Interviewer: A phenylalanine on a strand sits amid the binding site on our target, the molybdopterin synthase sulfur carrier subunit from Pseudomonadota.

The target is: MNHAVRILYFASLREHVGIAEEDLRIDAGTTVHHLLERLRARDSTWAQALGPSQRIMVSVNQELARPETPLGAGDEVAFFPPVTGG

The starting nanobody is: EVQLVESGGGLVQPGGSLRLSCAASGFTLSSYWMSWVRQAPGKGLEWVAVILGNFGVTDYVDSVKGRFTISRDNAKKSLYLQMNSLRAEDTAVYYCARMSKGGSPFSGSFGVRGQGTLVTVSS

Computed backbone of the complex, before any changes:
């Protein structure tokens, strides 16, 4: 059975990558860290937006997540900047 | 019981301002992602703005960016939409919505939605 997550991008991240949401297939055992690495590998825009020098907040099912947080089928993963400009 | 009740709509001239309010009851407002969505006559639902729970991050559809501001007051259990520089195309019924876990403000997946408040922008 294929596993998919729903990914949401907010604020400056949504503007930078040019999409607000997508569904993405993941392997069993995928963590937030693995997902970030996959997204960064897409092209230079994604590498810049989600790069290691960027402070990215991540939630899984609307709760703050850590790099090691495991992902399961049907999870909602959101990426957003840590502080809003107001 | 979880309830959302919108208010503050009305008739306003182009260029005018309105502040919409949403009274929330039966849940902790700051624990949920909250949205404003709207439905223009004869159209589908359009996401307008979102505020991300305890994170406080906000986002807006491009057509209202710089003119609308989503905010909340947790003590008053209220969500707000300040609408400035209103245009005729902003005419719609505006709904306050609580996002379900695993939902998306962009696709209109809501756990709870109010009955709406009408905003008419006309000279």
């Amino acid at each position: 059975m294929n596993h998919a997550v729903r990914i949401l991008y907010f604020a400056s991240l949504r503007e930078h990558v040019g999409i607000a949401e997508e569904d993405l297939r993941i392997d069993a055992g995928t963590t937030v860290h693995h997902l970030l690495e996959r997204l960064r590998a897409r092209d230079s825009t994604w590498a810049q937006a989600l790069g290691p020098s960027q402070r990215i907040m991540v939630s899984v099912n609307q709760e703050l997540a850590r790099p090691e947080t495991p992902l399961g089928a049907g999870d909602e993963v959101a990426f957003f900047p840590p502080v809003t400009g107001g | 019981e979880v309830q959302l009740v919108e208010s503050g709509g009305g008739l306003v001239q182009p260029g005018g301002s309105l502040r919409l309010s949403c009274a929330a009851s039966g849940f902790t407002l700051s624990s949920y992602w909250m949205s404003w969505v709207r439905q223009a006559p004869g159209k589908g639902l359009e996401w307008v703005a979102v505020i991300l729970g305890n994170f406080g991050v906000t986002d807006y559809v491009d057509s209202v960016k710089g003119r609308f501001t989503i905010s909340r007051d947790n003590a008053k259990k209220s969500l707000y939409l300040q609408m400035n520089s209103l245009r005729a195309e902003d005419t719609a019924v505006y709904y306050c919505a609580r996002m379900s876990k695993g939902g998306s403000p962009f696709s209109g997946s809501f756990g709870v939605r109010g009955q709406g408040t009408l905003v008419t922008v006309s000279s």

Numbering is sequential along each chain. What surrounds that residue?

Designer: Target F10 meets binder W33 in CDR1, V50, L52 and D59 in CDR2, and P105 and F106 in CDR3. Every structure and shift in binding here comes from computation, not measurement.

Interviewer: What does Y32F+G103A do to the binder?

Designer: Expected affinity is essentially unchanged, so the starting design remains the parent. Neither ring at 32 steadily contacts the target, and 103 hydrogen-bonds to target E76 through its backbone, which alanine also provides.

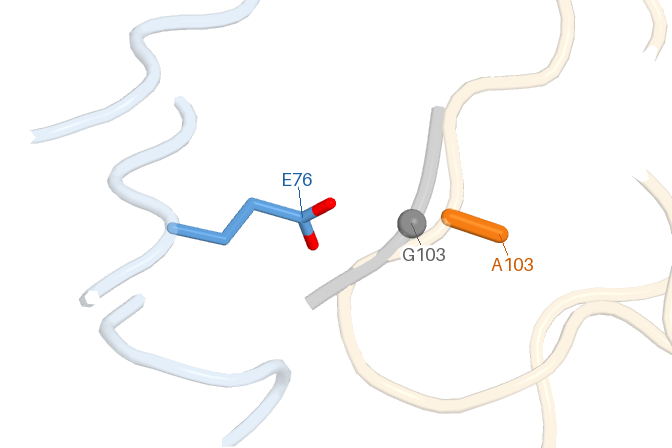
G103A beside target E76, with the old side chain gray, the new one orange and target residues blue. Here and below, any dashes link polar atoms that lie close in one sampled model; only those that persist from model to model count as bonds in the text.

Interviewer: And N54I+K101R+F110Y?

Designer: This variant is expected to enhance affinity and becomes the parent. Where K101 rests against target Q62, the longer arginine hydrogen-bonds to the backbone of target N61. Binder W33 also gains contact with target L8. Positions 54 and 110 have no steady contact before or after, so arginine is a plausible but unproven cause.

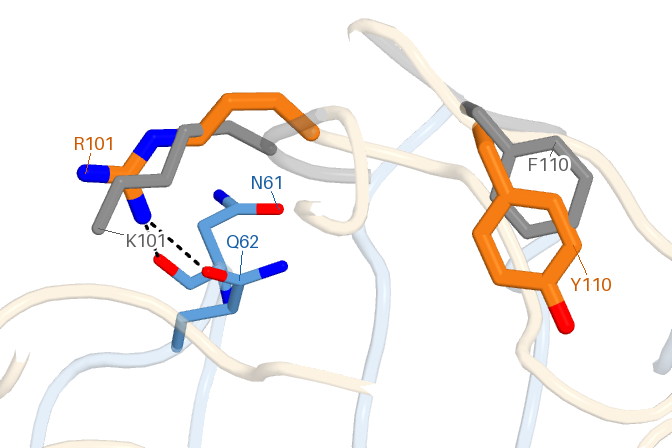
K101R and F110Y, with target N61 and Q62.

Interviewer: What about D59I+R101T+S104T?

Designer: It is expected to reduce affinity sharply. No reliable pose emerges, but the parent suggests why: D59 forms a salt bridge with target R14 and a hydrogen bond to the backbone of target A11, and isoleucine can make neither. Bonds from R101 and S104 to target N61 and E21 are also at risk.

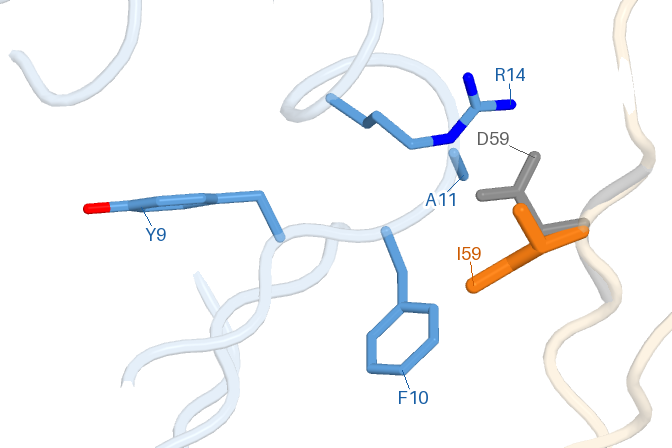
D59I overlaid on the parent's pose, with target F10, A11 and R14.

Interviewer: How does W33E+D59F+S104I fare?

Designer: A large reduction in affinity is expected, with the binder's placement uncertain. Glutamate puts charge where W33 covers target L8, F10, Q62 and A78, a mostly nonpolar patch. The other mutations remove polar partners for target R14 and E21, so any could contribute.

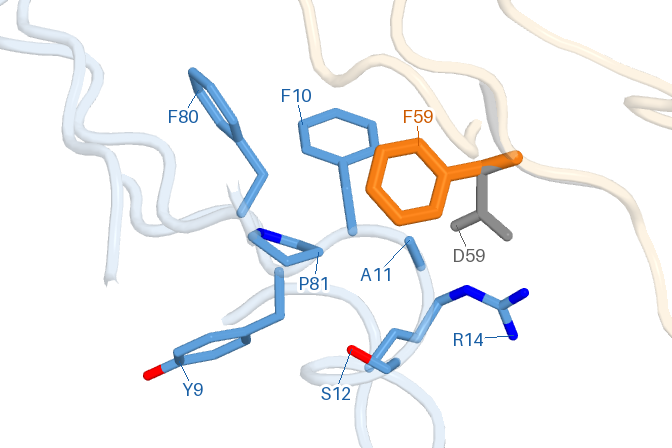
D59F overlaid on the parent's pose, with target F10, R14 and F80.

Interviewer: And V57Y+T58D+F106I?

Designer: Affinity is expected to fall steeply. Without a dependable pose, I can only infer that tyrosine crowds V57's place against target F80 and V83, or that isoleucine cannot replace F106's ring against target F10 and R14. T58 only grazes target A11.

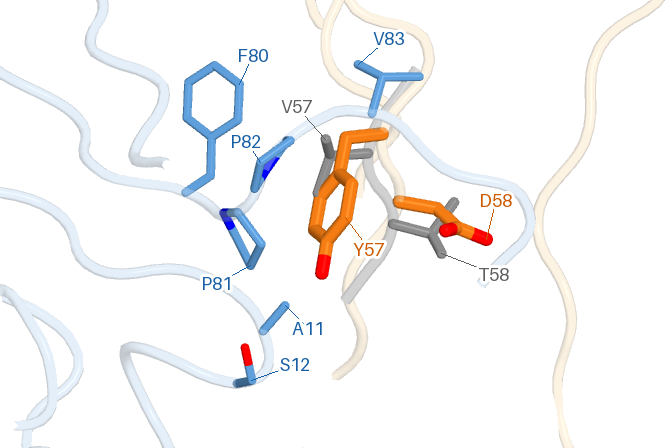
V57Y and T58D, with target A11, F80 and V83.

Interviewer: What happens with F55T+R101A?

Designer: The pair is expected to reduce affinity greatly. F55 spans target M57, S59, L64 and F80, whereas the small, polar threonine reaches only the last two. A101 loses the bond to target N61 and merely brushes Q62. Either loss could matter.

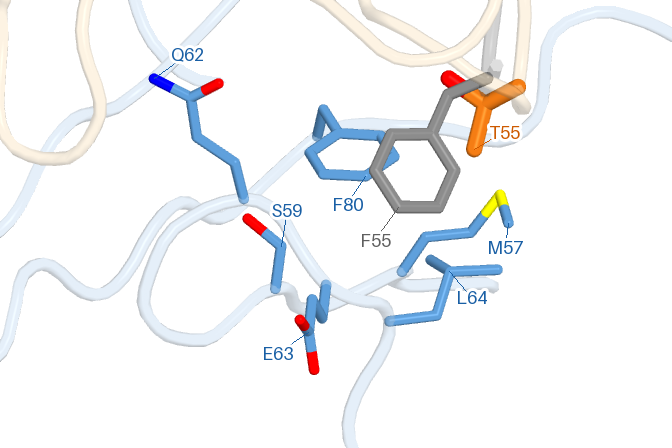
F55T, with target M57, S59, L64 and F80.

Interviewer: And D59K+R101S?

Designer: Expected affinity is much reduced, and the pose is unresolved. Lysine puts a positive charge where aspartate pairs with target R14, so repulsion is plausible. Serine is probably also too short to reach target N61.

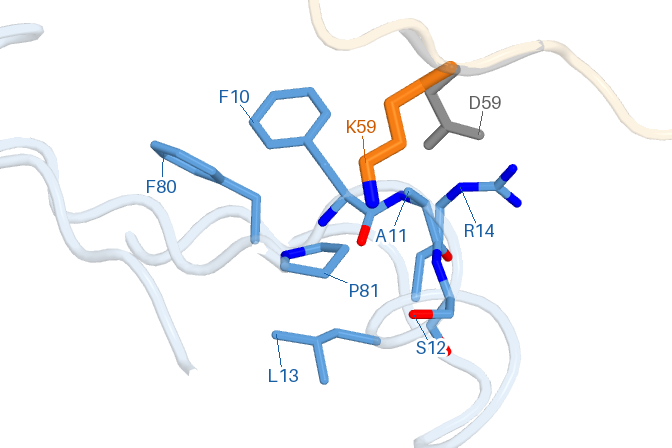
D59K overlaid on the parent's pose, with target F10, A11 and R14.

Interviewer: What of R101Y+F106I?

Designer: It is expected to reduce affinity substantially. Y101 contacts and hydrogen-bonds to target N61, but I106 loses target F10 and R14, keeping only A20 and E21. Binder W33 also loses target L8. A flat ring at 106 may cover this surface better than a branched chain.

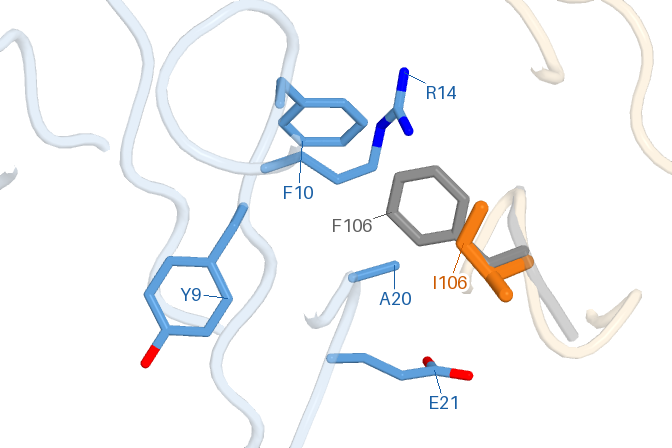
F106I, with target F10, R14, A20 and E21.

Interviewer: How about G103E+F106M?

Designer: Reduced affinity is expected, though less drastically. Flexible methionine likewise keeps target A20 and E21 while losing F10 and R14, again suggesting the ring matters. E103, like the glycine, only skims target E76, although it brings a like charge nearby.

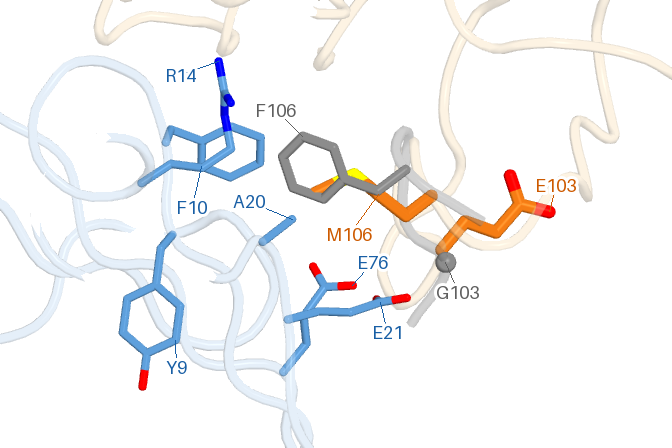
F106M and G103E, with target F10, R14, E21 and E76.

Interviewer: And W33Q+D59F+P105V?

Designer: These are expected to reduce affinity severely. All three original residues lie against target F10, so the variant may disrupt that enclosure while also removing the salt bridge to target R14. There is no trustworthy pose to confirm it.

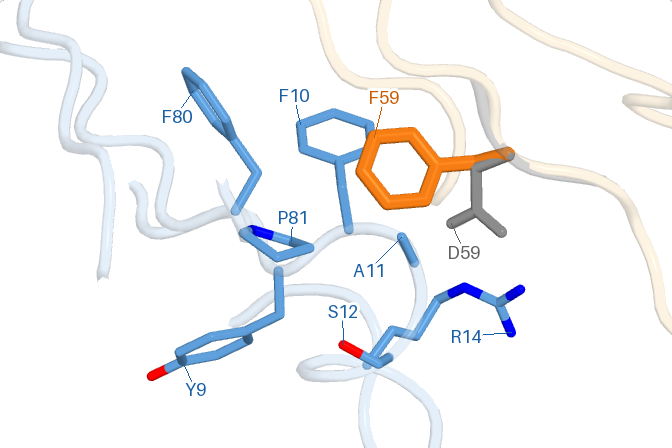
D59F overlaid on the parent's pose, with target F10, A11 and R14.

Interviewer: What does V50I+L52V+F55I do?

Designer: Expected affinity drops far below the parent's, and no clear pose forms. In the parent, V50 and L52 touch target F10, while L52 and F55 touch target F80. All three replacements stay hydrophobic, which suggests that shape matters too.

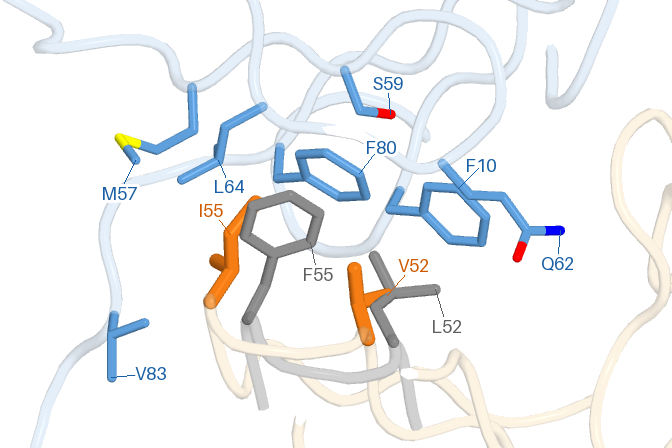
F55I and L52V, with target F10, L64 and F80.

Interviewer: And F55R+G103T+F106Y?

Designer: That is expected to reduce affinity heavily, with no settled placement. Arginine brings charge to the nonpolar patch around target L64 and F80, threonine adds bulk near target L8 and E76, and tyrosine adds a hydroxyl to the ring beside target F10. Their effects cannot be separated.

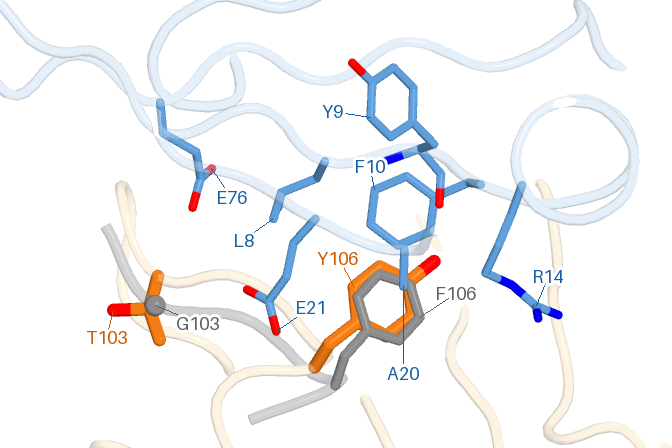
F106Y and G103T overlaid on the parent's pose, with target L8, F10, R14 and E76.

Interviewer: How does F55I+G56L+S107T compare?

Designer: A major reduction in affinity is expected. I55 keeps target L64 and F80 but loses M57 and S59. Positions 56 and 107 still only graze target V83 and E21, respectively, though replacing glycine could strain the loop.

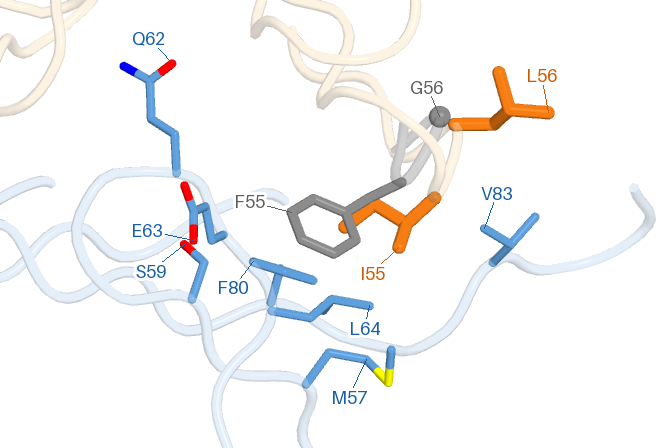
F55I and G56L, with target M57, L64, F80 and V83.

Interviewer: What about S31N+W33F?

Designer: Enhanced affinity is expected, and both mutations carry forward. The smaller ring gives up target L8, keeps F10, Q62 and A78, and its backbone now hydrogen-bonds to Q62, which binder N31 newly brushes. Binder M99 and G102 gain backbone bonds to target Q62 and E76, respectively. The loops may settle closer, but neither mutation can take sole credit.

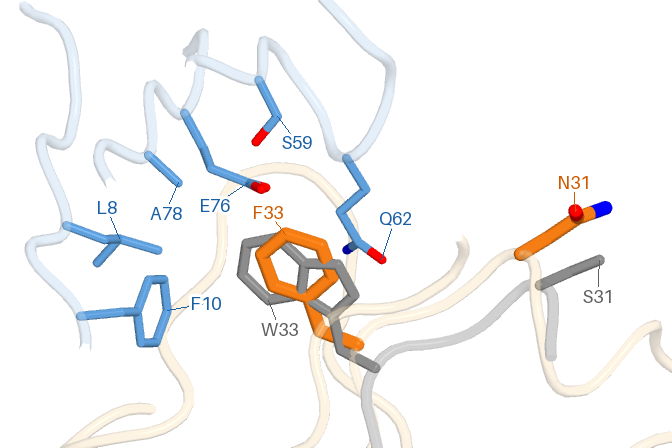
W33F and S31N, with target L8, F10, Q62 and A78.

Interviewer: And F55W+G103N?

Designer: Against the new parent, it is expected to reduce affinity. Tryptophan adds target Q62 and E63 but loses M57, so a larger ring need not fit better. N103 stays peripheral, yet neighbouring G102 loses its bond to target E76, perhaps through altered loop geometry.

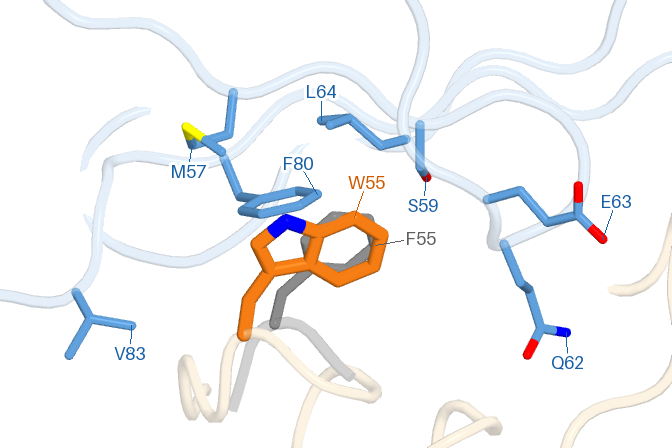
F55W, with target M57, Q62, E63 and F80.

Interviewer: What happens with T58L+S109G+G111D?

Designer: It is expected to enhance affinity and becomes the parent. The contacts do not explain why: 58 still just grazes target A11, while 109 and 111 have no steady contact before or after.

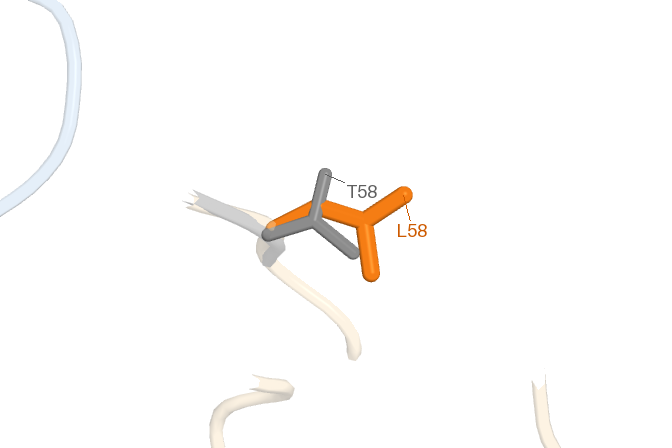
T58L, with no target residue close enough to draw.

Interviewer: And F55V+S100Y?

Designer: Expected affinity is greatly reduced. Valine loses target M57 and S59, as threonine and isoleucine do. Y100 preserves the backbone bond to target Q62, making the missing ring at 55 the likelier cause.

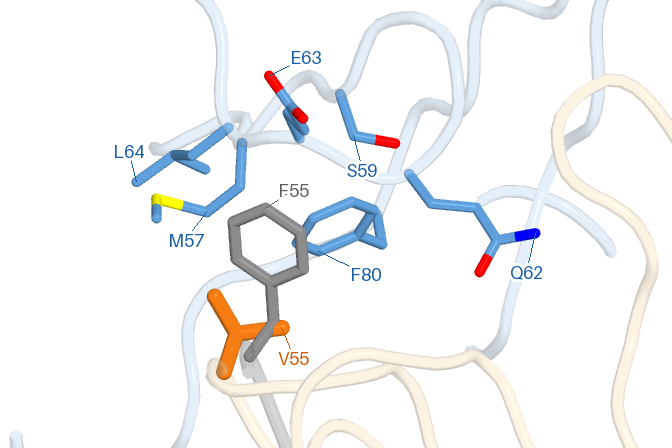
F55V, with target M57, S59, L64 and F80.

Interviewer: Which design comes out best?

Designer: The one carrying S31N+W33F+N54I+T58L+K101R+S109G+F110Y+G111D. Together, these are expected to enhance affinity greatly over the start, with a confidently modelled interface.

Its sequence is: EVQLVESGGGLVQPGGSLRLSCAASGFTLSNYFMSWVRQAPGKGLEWVAVILGIFGVLDYVDSVKGRFTISRDNAKKSLYLQMNSLRAEDTAVYYCARMSRGGSPFSGGYDVRGQGTLVTVSS

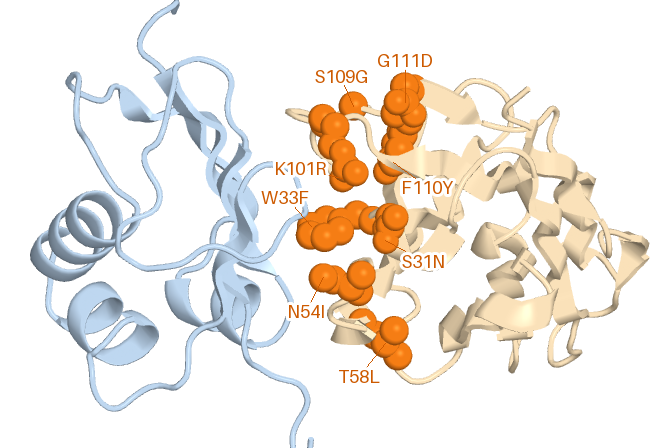
The final complex, with the target pale blue, the binder pale orange and side chains that differ from the start as orange spheres.

Interviewer: So what does this target want from a binder?

Designer: The predictions favor a fitted hydrophobic enclosure for target F10, built from binder F33, V50, L52, P105 and F106, with binder L52, F55 and V57 covering target F80. At 55, only phenylalanine is seen to reach target M57.

Around that core, they favor polar partners: binder D59 and K65 form salt bridges with target R14 and E15, respectively, binder R101 hydrogen-bonds to target N61 and Q62, and binder S104 and S107 to target E21. The binder's backbone secures target Q62 and E76.

They disfavor variants that replace the phenylalanines at 55 or 106, remove the acid at 59, or make 33 polar, although each such mutation appears only alongside others.